# Editing a minibinder against a MazEF toxin

A phenylalanine sits at the end of a helix near the C terminus of the target, the mRNA-degrading endonuclease toxin of a MazEF toxin-antitoxin module from Streptosporangiaceae. Nonpolar side chains from a 92-residue helical minibinder gather around its ring.

Target sequence: MSPGDVWIVKHPVYGSEQVVLLSGALYNRQARVVFAAPVRTLVDSQGYSVPLSRGGYAAIDSMRMLAREDLIEQAGRLEEMDVTQIKIVLSVIFDLDID

Starting binder: SRSLREILEELAERIENVEDPEDVVKVIIEVREENPDPESQAILGVLIFYFFFDDDETDAEKRKKYVKKLADMPDEKKERMVEIMEEIMKKH

Every structure and every effect on binding described here is computed, not measured.

That phenylalanine, Phe94, forms a hydrophobic patch with the target's Phe35, Met63 and Leu90, covered by binder helices 3 and 5. Binder helix 2 lies along target residues Leu26 to Ala31. Each mutant edits the running best, initially the starting binder.

## The edges of the interface

The first mutant, E22D with F52R and I88F, is predicted to be strongly unfavorable for binding. Beforehand, binder Glu22 forms a salt bridge with target Arg29, Phe52 grazes target Gly24, and Ile88 rests on target Met63 and Phe94. The mutant cannot be placed reliably on the target, so its contacts cannot show which edit is responsible.

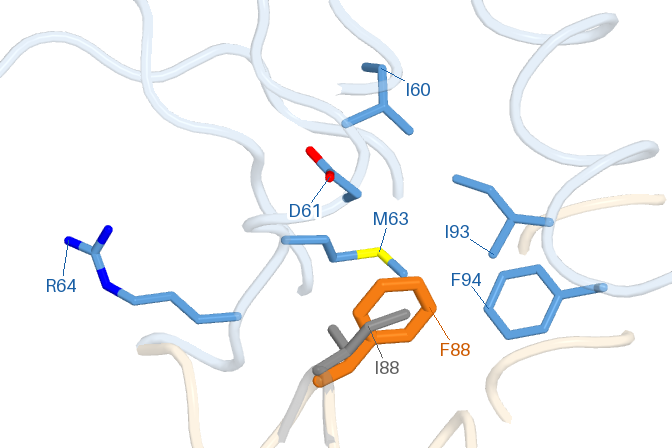
I88F near target Met63, Ile93 and Phe94, with the old side chain gray, the new one orange and target residues blue. Throughout, dashed lines are the polar contacts of just the one model drawn; the text counts only contacts that most of the models share.

For P21W with K69R, the predicted binding outlook is strongly negative. Binder Trp21 leans on target Leu26, which proline only brushed. Arg69 still touches target Asp97, but lacks the lysine's hydrogen bond to that backbone and its salt bridge with Asp99. Binder Glu22 and Asp55 also lose hydrogen bonds, and the added packing apparently cannot repay these polar losses.

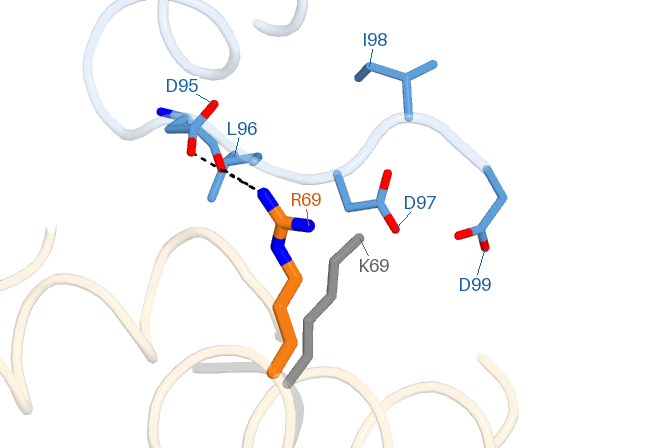
K69R beside target Asp97 and Asp99.

The pair R80H and H92I is expected to roughly match the running best. Binder position 80 trades a faint contact with target Asp95 for one with Ile93. At the binder's C terminus, Ile92 settles against target Met65, while binder Asp55 loses a hydrogen bond to the target's Leu26 backbone. Small gains and losses may cancel.

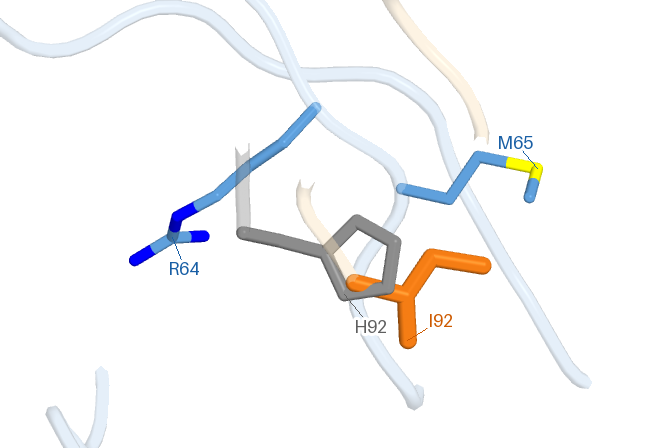
H92I beside target Arg64 and Met65.

The G45S and H92N change seems to help predicted binding. Serine gives binder helix 3 a small side chain against target Phe35, which glycine hardly reached. Asn92 lies against target Arg64 and hydrogen-bonds to the Met65 backbone, where histidine made only glancing contact. An amide suits the exposed backbone of a strand, though either edit could supply the gain. This mutant becomes the running best.

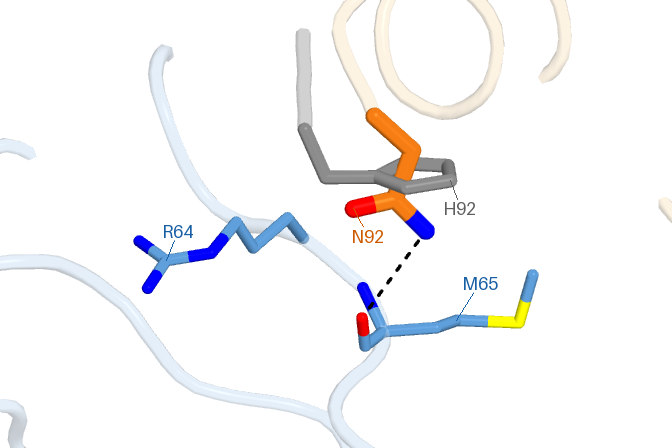
H92N beside target Arg64 and Met65.

With E22Q and M81E, predicted affinity holds about steady. Binder Gln22 gives up the salt bridge with target Arg29 and contact with Leu26, but keeps the hydrogen bond to the Gln30 backbone. Glu81 lies against target Phe94, which methionine only skimmed. The salt bridge may be dispensable, as exposed ion pairs often are. The running best is unchanged.

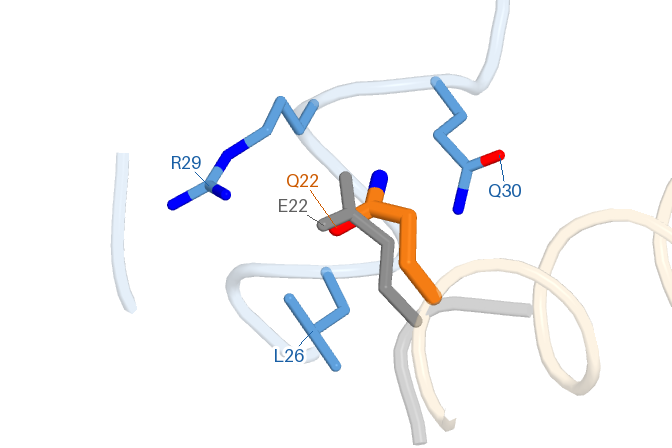
E22Q near target Leu26, Arg29 and Gln30.

## The hydrophobic patch and its borders

Following R80E and M85I, modelled binding is reduced. Neither residue at binder position 80 makes lasting contact with the target. Met85 spans target Phe35 and Phe94, whereas the shorter, branched isoleucine reaches only Phe94. Lost reach is a plausible cause, although the charge reversal at 80 could also matter.

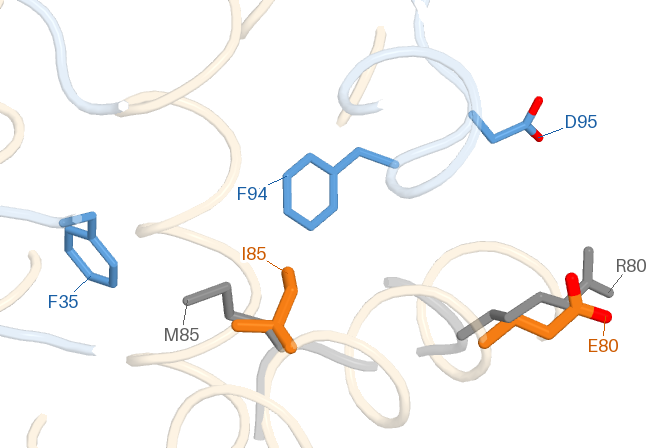
M85I and R80E with target Phe35, Phe94 and Asp95.

V25L with F52W is predicted to be unfavorable. Binder Leu25 touches target Leu26 and Tyr27 just as valine did, and Trp52 only grazes target Gly24, like phenylalanine. Binder Ile48 meanwhile loses target Phe35. The extra bulk finds no new partner and may disturb neighboring packing.

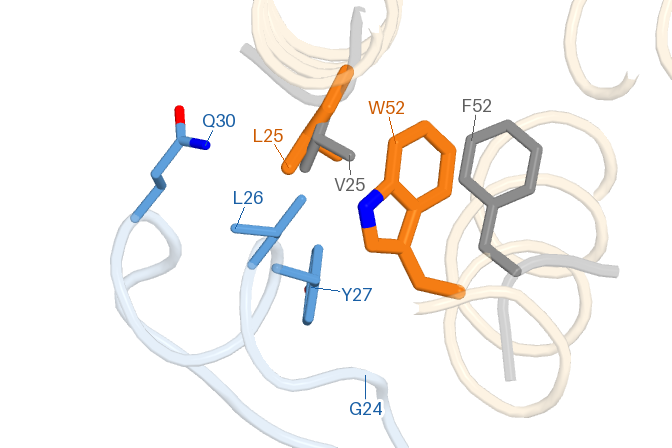
F52W and V25L near target Gly24, Leu26 and Tyr27.

The computed outlook for F49L with M89L is positive. Binder Leu49 keeps target Phe35 and Met63, releases Leu90 and Phe94, and picks up Leu22. Leu89 rests on target Met65, as methionine did. Leucine may fit the patch more comfortably than a rigid ring, but the contacts do not settle which edit helps. Both are carried forward in the new running best.

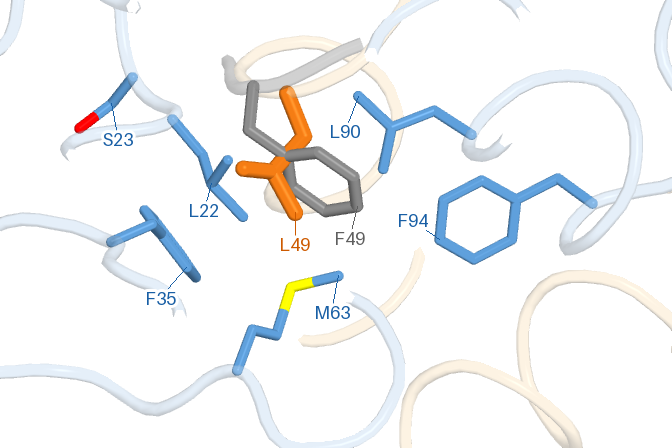
F49L among target Leu22, Phe35, Met63, Leu90 and Phe94.

The set I29V, K77R and N92Y is predicted to underperform the running best. Binder Val29 retains target Tyr27 but loses the isoleucine's contacts with Gln30 and Ala31. Arg77 turns a faint contact into a hydrogen bond to the target's Asp95 backbone. Tyr92 keeps target Arg64, adds Ser62 and hydrogen-bonds to Arg40. Thinner packing along helix 2 may outweigh these additions.

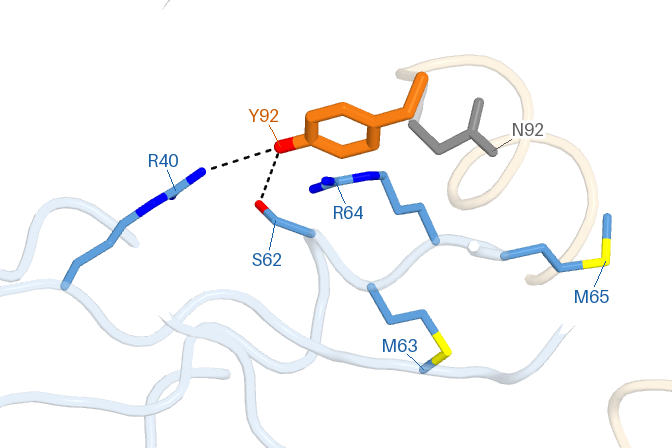
N92Y near target Arg40, Ser62 and Arg64.

## Around the target's Tyr27 and C-terminal tail

The K26Q and Y66K change seems to do little to predicted binding. Binder position 26 only brushes target Gln30 with either side chain. Tyr66 has a marginal contact with target Asp99, and lysine forms no stable pair there despite its complementary charge. Both positions appear peripheral, and neither edit is kept.

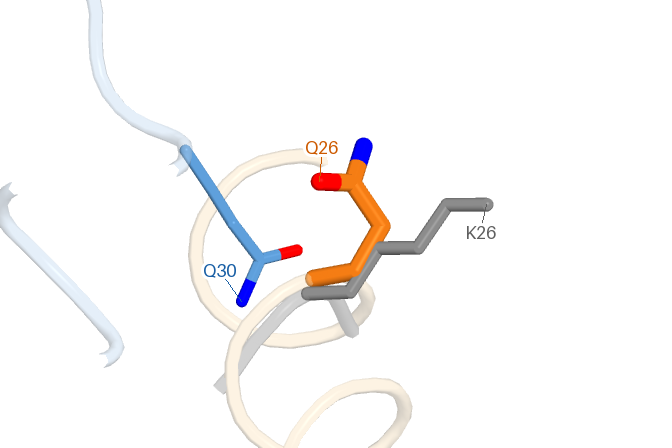
K26Q beside target Gln30.

As a result of Y50D and M85I, predicted affinity falls sharply. Binder Tyr50 lies across target Lys87, Leu90, Ser91 and Leu96 and hydrogen-bonds to the backbone of Asp97 and Ile98. Aspartate retains only Leu96 and brings negative charge near an acidic tail. Ile85 keeps the methionine's contact with target Phe94, while binder Asp54 loses its salt bridge with target Lys87. M85I also appeared in a milder loss, so the missing tyrosine probably explains much of this one.

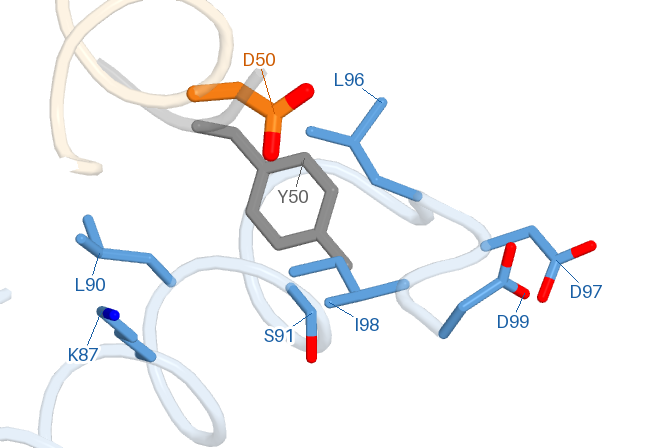
Y50D near target Lys87, Leu90, Ser91 and Leu96 to Asp99.

Following V25Y and V46I, modelled binding is greatly reduced. Binder Tyr25 touches target Tyr27 but loses the valine's contact with Leu26. Ile46 stays against target Phe94, as valine did, and binder Phe51 loses target Leu96. Taken with the Leu25 mutant, this suggests little spare room at position 25, though neither enlargement is tested alone.

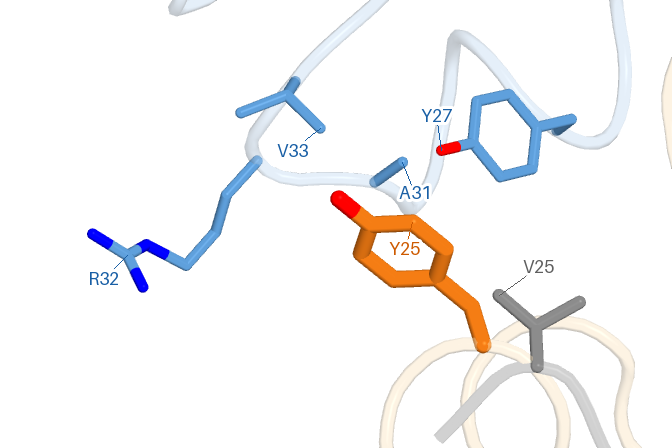
V25Y near target Tyr27, Ala31 and Val33, with the old binder laid onto the new pose.

R32M, R63L and M81I together are predicted to be favorable. Binder Met32 only skims target Tyr27, giving up the arginine's hydrogen bond. Leu63 loses a faint contact with target Leu26, and Ile81 sits loosely by target Phe94 and Leu96, where methionine had rested on Leu96. The gains appear in the binder loop after helix 3: Asp55 adds a hydrogen bond to the target's Tyr27 backbone, and Asp56 meets target Ala25 and Leu26. The benefit may therefore be indirect. This mutant becomes the running best.

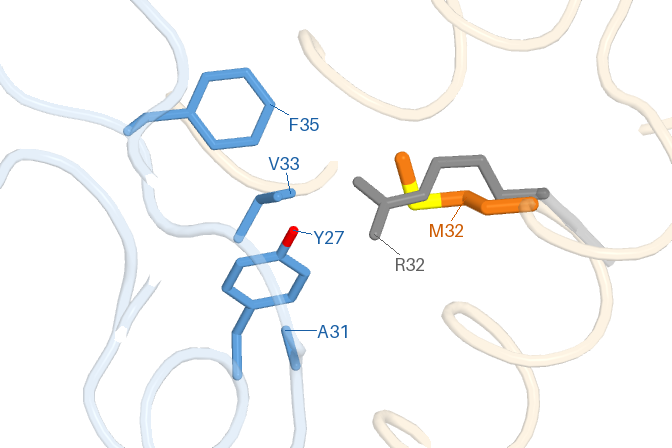
R32M near target Tyr27, Ala31, Val33 and Phe35.

For V27I with D55E, the predicted outlook is negative. Binder position 27 stays clear of the target either way. Binder Asp55 hydrogen-bonds to the backbone of target Ala25, Leu26 and Tyr27, whereas glutamate merely grazes Ala25 and Leu26. Aspartate is well suited to capping the free backbone NH groups at the start of a helix, and an extra methylene probably spoils that geometry.

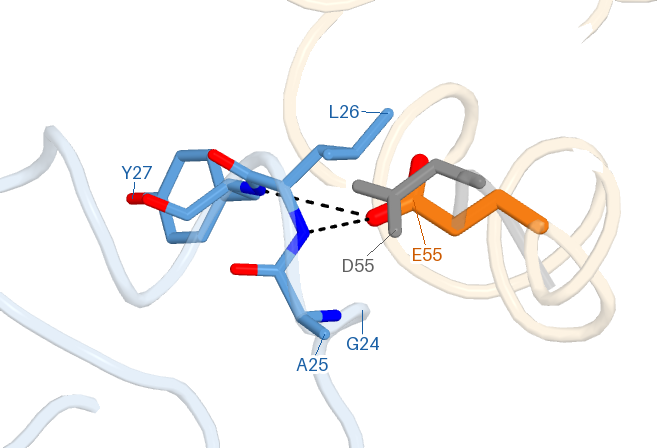
D55E beside target Gly24, Ala25, Leu26 and Tyr27.

## Around the target's Phe35, Met63 and Arg29

The pair S45A and F51L is expected to fall short of the running best. Binder Ala45 touches target Phe35 as serine did, but Leu51 loses the phenylalanine's contact with target Leu96. Neighboring binder Tyr50 also leaves target Lys87, Leu90 and Ser91. The ring at 51 may help hold that tyrosine in place, although the lost serine hydroxyl could contribute.

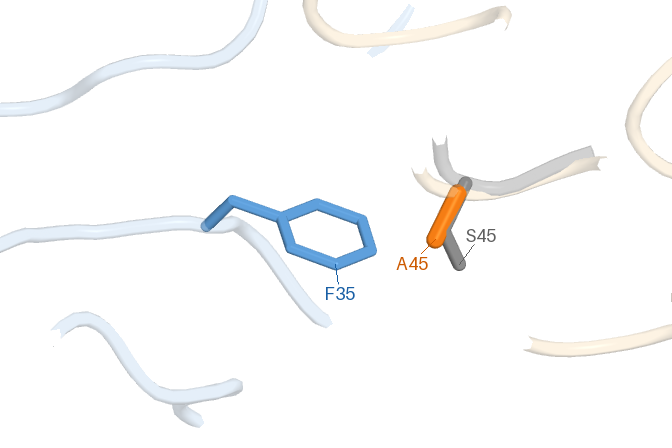
S45A beside target Phe35.

The E22Q and L89F change seems to leave predicted binding about level. Binder Gln22 again drops the salt bridge with target Arg29 while keeping the Gln30 backbone hydrogen bond. Phe89 retains target Met65 and reaches Phe35, but binder Met85 loses that same ring, so one contact may simply replace another. Neither edit is kept.

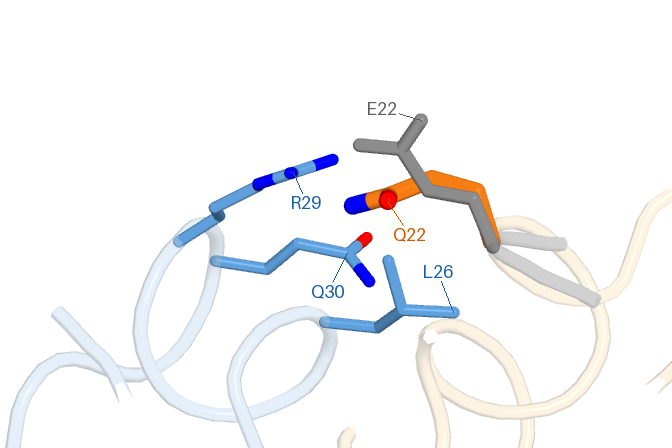
E22Q near target Leu26, Arg29 and Gln30.

With E22R and I88F, predicted affinity decreases. Binder Arg22 keeps the hydrogen bond to the target's Gln30 backbone and touches Leu26, but replaces the salt bridge with a like charge near Arg29. Phe88 keeps target Met63 and trades Phe94 for Asp61 and Ile93, while binder Asn92 loses a hydrogen bond to the target's Asp61 backbone. Repulsion or a poorly fitting ring could each be responsible.

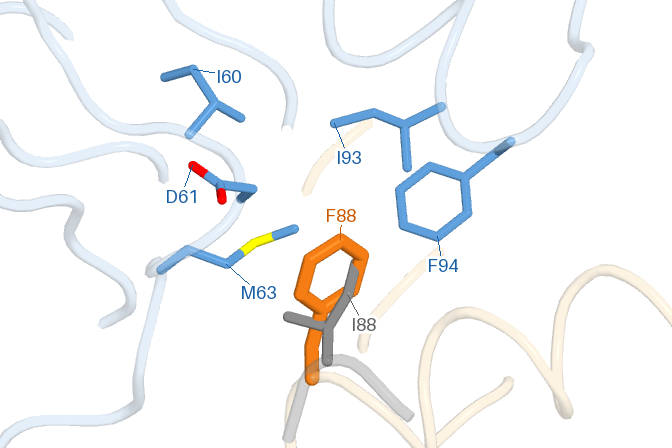
I88F near target Asp61, Met63, Ile93 and Phe94.

Following D56L and I88V, modelled binding is much weaker. Binder Leu56 abandons the aspartate's contacts with target Ala25 and Leu26. The loop appears to shift, with binder Glu57 bonding to the target backbone as Asp55 loses its bond to Ala25. Val88 holds target Met63 but no longer reaches Phe94. Both the loop and the hydrophobic patch are disturbed, so the loss cannot be assigned to one edit.

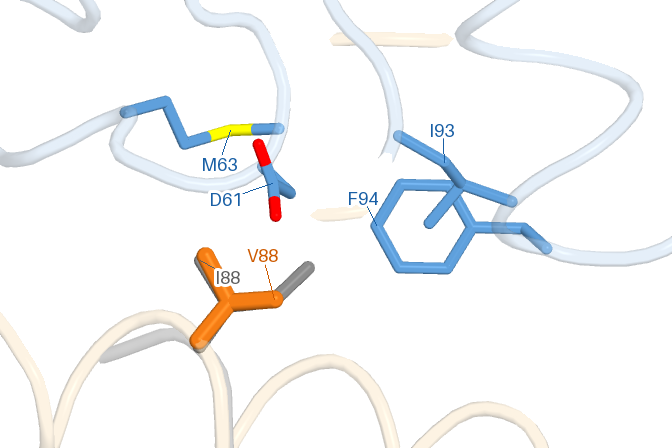
I88V near target Met63, Ile93 and Phe94.

## What the target wants

The best design overall is the mutant that adds R32M, R63L and M81I to G45S, H92N, F49L and M89L. It is predicted to bind far better than the starting binder, with a confidently modelled interface.

Final binder: SRSLREILEELAERIENVEDPEDVVKVIIEVMEENPDPESQAILSVLILYFFFDDDETDAEKLKKYVKKLADMPDEKKERIVEIMEEILKKN

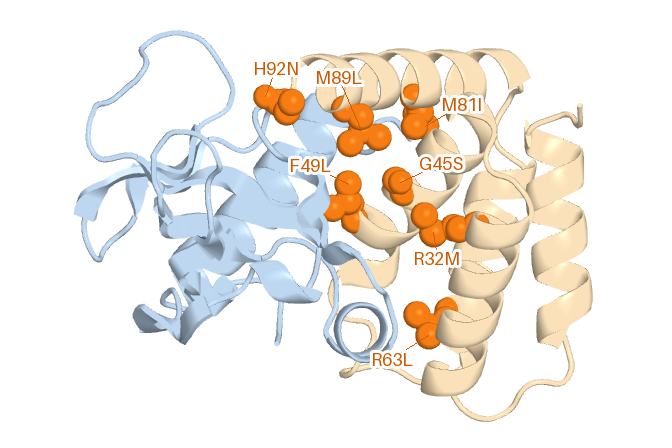
The final complex, target pale blue and binder pale orange, with side chains that differ from the start as orange spheres.

The predictions favor closely fitted nonpolar side chains over the target's Phe35, Met63 and Phe94: binder Val46, Leu49, Ile84, Met85 and Ile88, with a small serine at 45 and Leu89 against target Met65. They favor aromatic rings at binder 50, 51 and 53, covering the target's Val83 to Ser91 helix and Leu96, with binder Asp54 paired to target Lys87. Binder Val25 and Ile29 suit the surface around target Tyr27.

Among polar contacts, the predictions favor those made to target backbone: binder Asp55, with Asp56 beside it, at the start of the target's Ala25 helix, and binder Asn92 near target Asp61 to Met65. Binder position 22 appears to accept glutamate or glutamine.

They disfavor mutants that enlarge binder position 25, shorten 29 or 85, resize 88, remove the rings at 50 or 51, or alter the aspartates at 55 and 56. Because the edits come in groups, each of these preferences is an inference.